The target was DNA polymerase III subunit chi from Alphaproteobacteria.

Target sequence: MSKKLPEIFFYKLKNTSSELFLINLIEKSINNNWNSVVLTDNIERMEEINDLLWTYNETSFLPHGSQNDKNREHHKIYLTCEEENPNKSNIIFSIDGILINNMKYWERCVYIFNEQNLKIVDQFELYKNQINLSDYSLKSFEQDINSKWINSN

Starting minibinder: MDLSGLSPAERKALYRAENERKFREYFAALESGDGEAIFEEHRRAYRELYDADENNPFFNPPFLR

The structures and all effects on binding described here were computed, not measured.

## Variant 1

R16->S with F58->L scored below the starting design, which remained the parent. In the binder's first helix, R16 had paired with target D51 and leaned on W54; serine hardly reached the surface. In the C-terminal loop, leucine lost the phenylalanine's hold on target T16, L20 and F21. Either loss could have mattered.

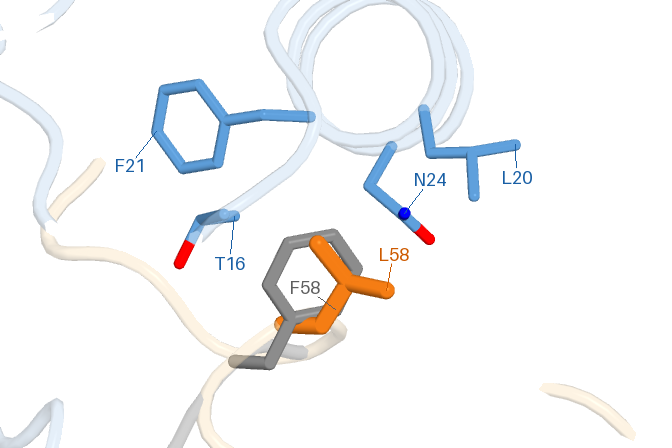
F58->L beside target T16, L20, F21 and N24, with the old side chain gray, the new one orange and the target blue. Dashes in these pictures mark polar contacts in a single prediction; the text follows the consensus of the predictions, so the two can differ.

## Variant 2

R43->F with Y46->I ranked lower and was dropped. These second-helix residues had both bonded to target E27, and the arginine also to N31 and S60. Neither hydrophobic replacement can form such side-chain bonds, but the variant could not be placed reliably, so its contacts were unknown.

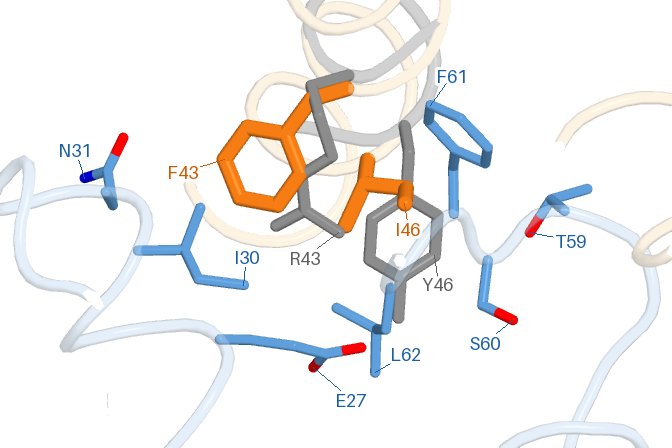
R43->F and Y46->I near target E27, N31, S60 and F61.

## Variant 3

N60->D with P61->V came out far ahead in the prediction and became the parent. Binder position 60 only grazed the target before and after. Valine kept the proline's contacts with target F21 and W149, trading L25 and K28 for Y11, while binder Y46 gained a hydrogen bond to target N57. The loop may have settled better against the aromatic patch, though the credit could not be divided.

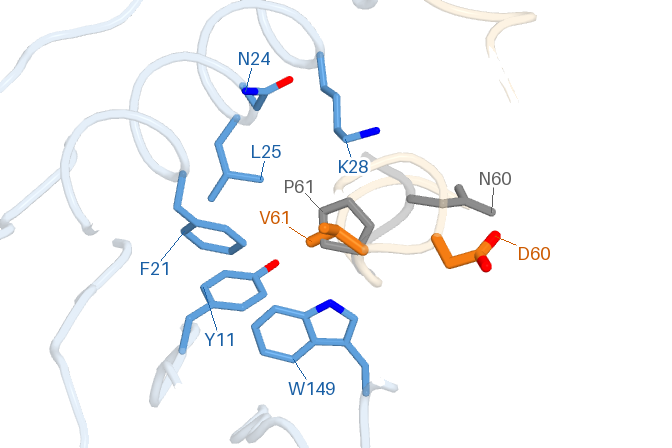
P61->V and N60->D with target Y11, F21, K28 and W149.

## Variant 4

Y26->W with R43->Y was strongly disfavored by the calculation. Tryptophan still covered target F61 and P63 but lost the hydrogen bond to the H74 backbone. Tyrosine 43 bonded to target N31 and the E27 backbone, yet gave up the E27 salt bridge. Binder R47 took over that pairing, evidently without rescuing the variant.

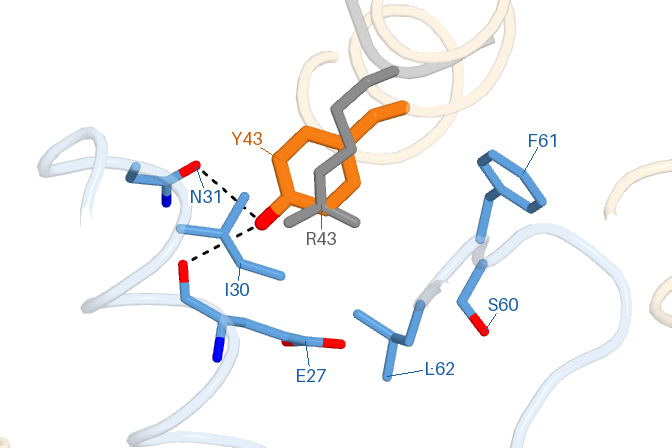
R43->Y among target E27, I30, N31 and S60.

## Variant 5

F23->M with L64->F was expected to enhance affinity, and both were carried into the new parent. Methionine in the first helix touched the same target residues as before: W54, P63 and H64. Near the binder's C-terminus, phenylalanine extended the leucine's contacts with target K28 and N32 to S29, W34 and R108. That broader coverage was a plausible, though not isolated, source of the gain.

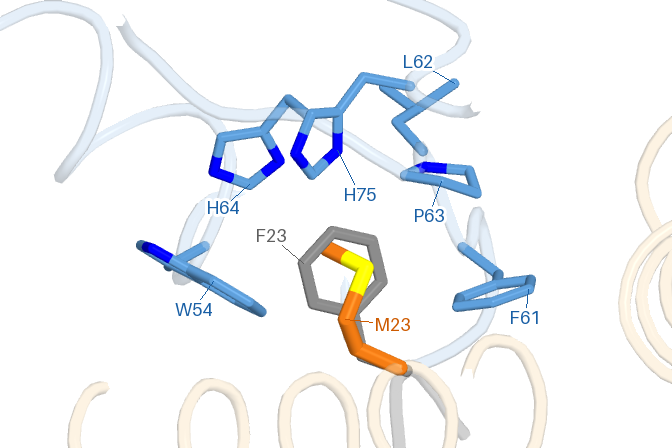
F23->M against target W54, P63 and H64.

## Variant 6

G35->H with P57->R scored below the parent. Neither binder position had held the target, and afterward histidine only brushed target H74 while arginine found no lasting partner. The salt bridge from binder K12 to target D51 disappeared. Local contacts did not explain the decline; glycine and proline may have helped shape the backbone.

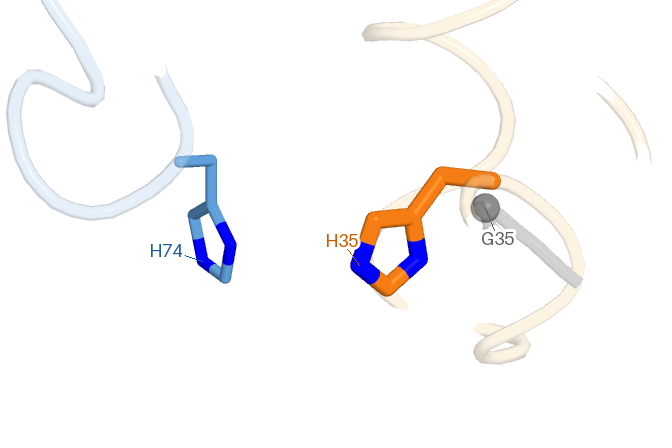
G35->H near target H74.

## Variant 7

K22->R with L30->I ranked level with the parent, which was retained. Arginine preserved the lysine's hydrogen bond to the target E58 backbone and added one to T59, while isoleucine met target H74 as leucine had. The extra bond brought no evident benefit.

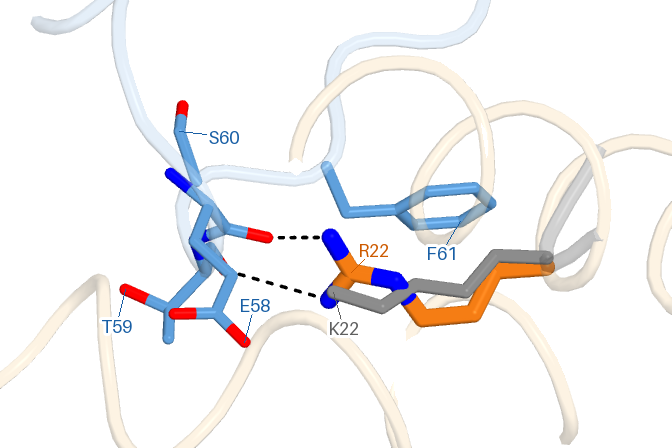
K22->R alongside target E58, T59 and F61.

## Variant 8

F58->L with F64->Y came out far behind in the prediction. Leucine lost target L20 and the backbone hydrogen bond to K28. Tyrosine left the phenylalanine's site around target N32 and W34 for F9, K139 and F141. The loop had rearranged, perhaps through the smaller residue, the added hydroxyl or both.

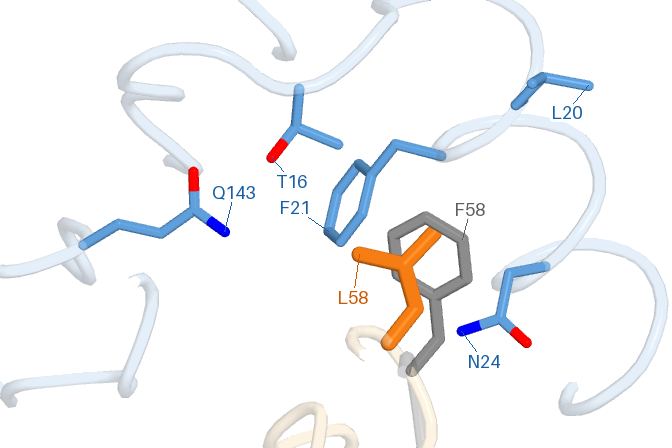
F58->L facing target T16, L20, F21 and N24.

## Variant 9

Y46->F with R47->Q was disfavored by the calculation. Without its hydroxyl, binder residue 46 lost target N57, although its ring stayed against E27, T59 and S60. Glutamine touched target N31 as arginine had. Nearby, binder R43 lost its bonds to target E27 and S60, suggesting a disturbed polar network.

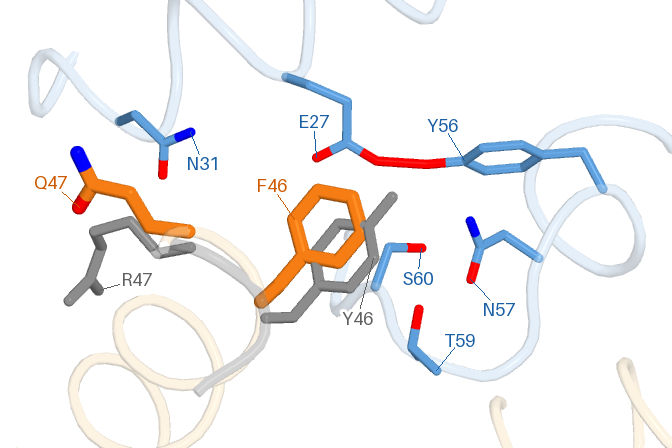
Y46->F and R47->Q near target E27, N31, N57 and S60.

## Variant 10

H42->M with F58->Q was expected to reduce affinity sharply. Methionine kept the histidine's contact with target F61. Glutamine 58 hydrogen-bonded to target T16 and, through its backbone, to W149, but abandoned L20, F21 and N24. Polar bonds appeared to be a poor exchange for a ring on this largely hydrophobic patch.

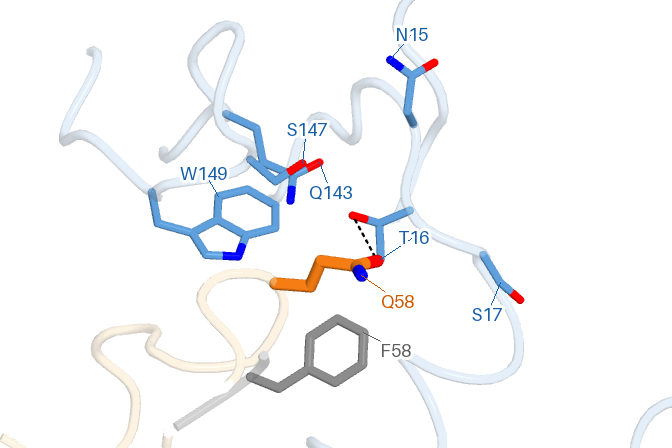
F58->Q near target T16, Q143 and W149, with the old binder overlaid on the new pose.

## Variant 11

L30->I with Y46->F scored about the same as the parent and was not adopted. Isoleucine again met target H74. Phenylalanine lost the hydrogen bond to target N57 but still lay against E27, N57, T59 and S60. The hydroxyl therefore seemed dispensable, casting suspicion on R47->Q in variant 9.

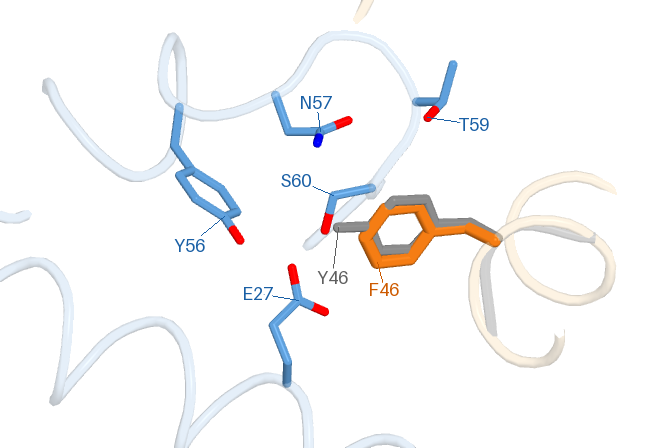
Y46->F against target E27, N57, T59 and S60.

## Variant 12

R16->F with F27->L left predicted affinity essentially unchanged, and the parent stayed. Phenylalanine 16 gave up the salt bridge to target D51 but remained against W54. Leucine 27 kept target N71 and lost H75, which binder M23 picked up. Neither that salt bridge nor the ring at position 27 appeared essential.

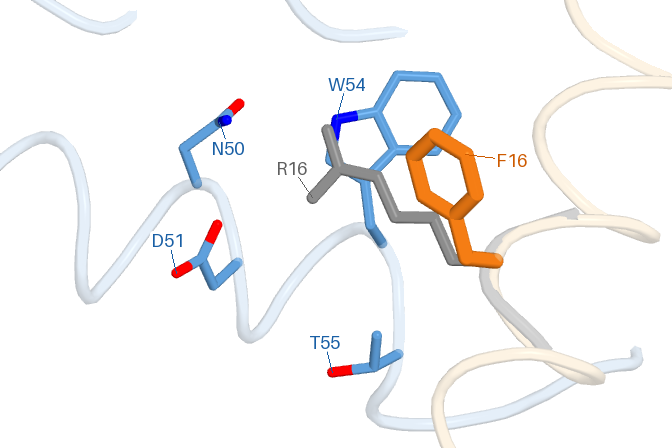
R16->F beside target D51 and W54.

## Variant 13

Y26->A with L30->F ranked far lower than the parent. Tyrosine had covered target F61, P63 and H74 and bonded to the H74 backbone; alanine kept none of this. Phenylalanine 30 simply retained the contact with H74. Removing the ring at 26 was the likelier cause.

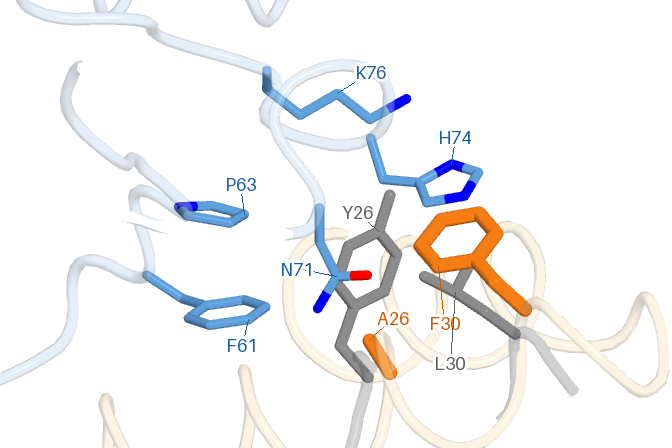
Y26->A and L30->F near target F61, P63 and H74.

## Variant 14

R47->H with D60->V scored far below the parent. Histidine formed a hydrogen bond to target N31, which arginine had merely touched, and valine grazed target W149 as aspartate had. Those contacts hardly explained so large a drop, although elsewhere binder Y50 lost packing and a backbone bond to target N24.

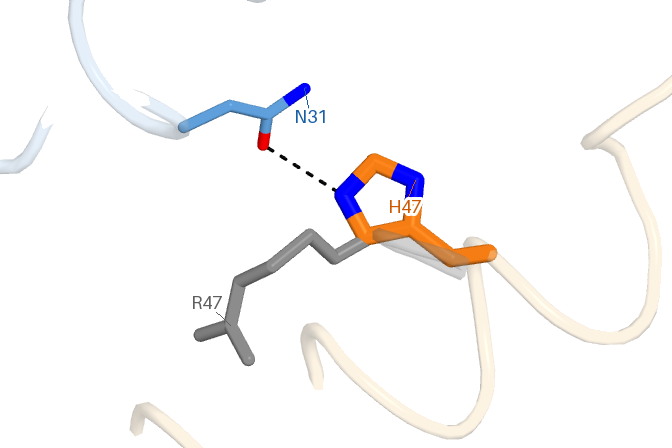
R47->H next to target N31.

## Variant 15

M23->Y with P62->G was heavily disfavored by the calculation. Tyrosine kept the methionine's partners and added contacts with target F61 and L62, plus hydrogen bonds to H64 and the L62 backbone. Glycine lost the proline's packing against target F141 and W149, and the backbone bond to Y11 shifted to binder V61. A looser loop may have outweighed any gains in the helix.

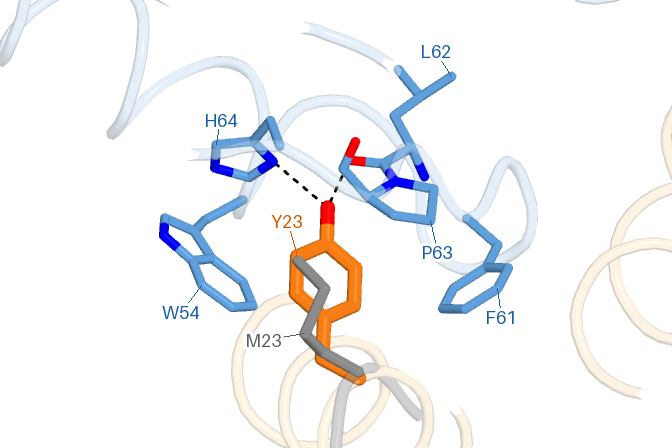
M23->Y among target W54, F61, L62, P63 and H64.

## Variant 16

Y46->F with R47->H came out even with the parent and was not kept. The ring at 46 lost target N57 but held E27, T59 and S60, and histidine replaced arginine against target N31. This tolerance pointed to D60->V as the main liability in variant 14, perhaps through loop conformation or charge.

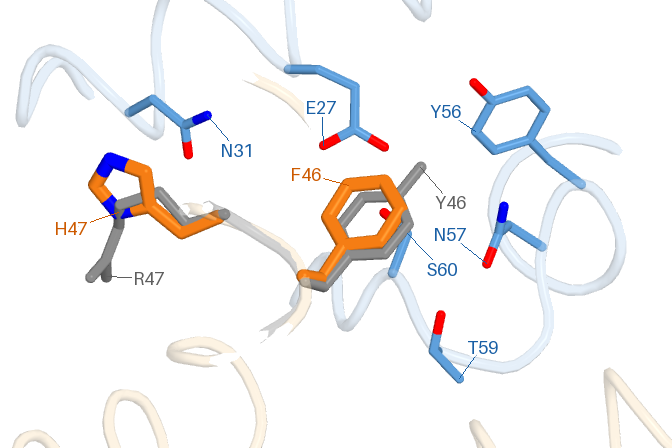
Y46->F and R47->H with target E27, N31, N57 and S60.

## Variant 17

Y15->E with M23->T was expected to reduce affinity. Glutamate lost the tyrosine's contacts with target T55 and N57 and put a negative charge beside E58. The shorter threonine reached target W54 but no longer P63 or H64. Both substitutions thinned the first helix's coverage, and either could have contributed.

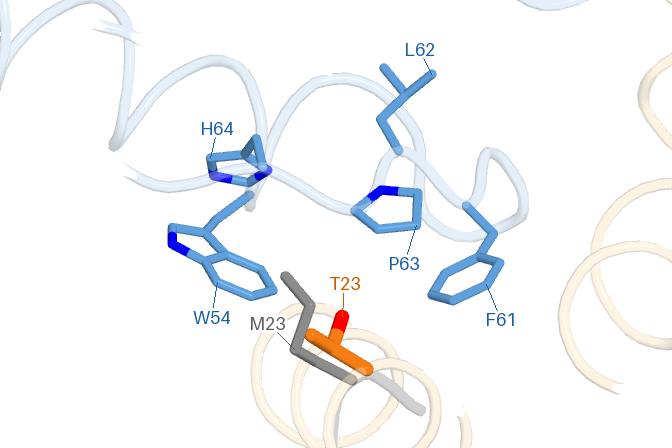
M23->T near target W54, P63 and H64.

## Variant 18

Y15->Q with Y46->Q came out behind in the prediction. Glutamine 15 avoided the charge repulsion but still touched only target E58. Glutamine 46 bonded to target T59 and met S60, losing E27 and N57. Flexible amides seemed unable to replace the broad faces of the two rings.

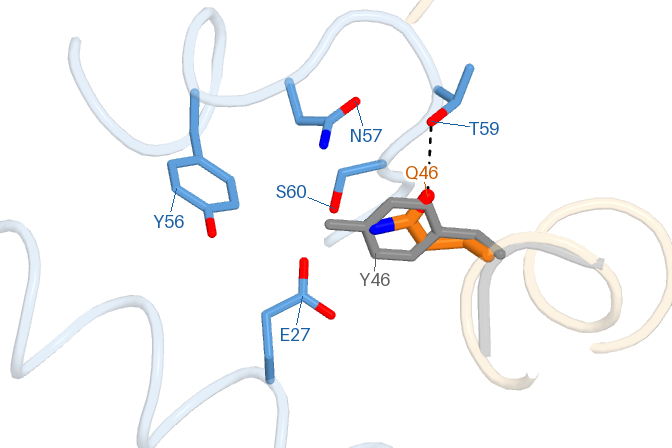
Y46->Q beside target E27, N57, T59 and S60.

## What the predictions favored

Variant 5 was the best design overall. Carrying F23->M, N60->D, P61->V and L64->F, it ranked far higher than the start, with a confidently predicted interface.

Final sequence: MDLSGLSPAERKALYRAENERKMREYFAALESGDGEAIFEEHRRAYRELYDADENNPFFDVPFFR

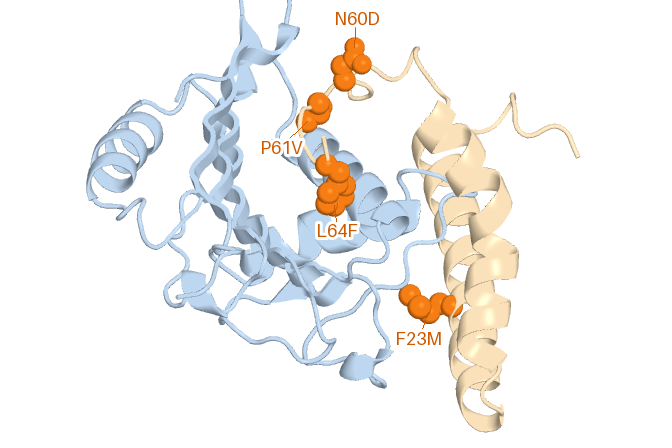
The final complex, with the target pale blue, the binder pale orange and side chains that differ from the start as orange spheres.

Because substitutions came in pairs, preferences at single positions were inferences. In the binder's first helix, the predictions favored Y15 over target T55, N57 and E58, a long hydrophobic residue such as M23 spanning target W54, P63 and H64, and Y26 against target F61, P63 and H74. Conservative changes at binder positions 22, 27 and 30 were tolerated, as was phenylalanine at 16.

In the second helix, they favored R43, whose charge and hydrogen-bond donors suited target E27, N31 and S60, and an aromatic ring at 46, with or without a hydroxyl. Binder position 47 accepted arginine or histidine.

In the loop, they favored binder F58 on target L20 and F21, V61 and P62 against the aromatic patch around target W149, and F64 by target N32 and W34. Binder D60 seemed worth keeping despite its minimal contact.

The predictions argued against trading rings at binder positions 15, 26, 46 and 58 for smaller or nonaromatic side chains, removing the charge at 43, placing an acid beside target E58, or replacing the loop's remaining prolines. Variants with tryptophan at 26 or tyrosine at 64 also fared poorly, and extra hydrogen bonds did not make up for lost packing.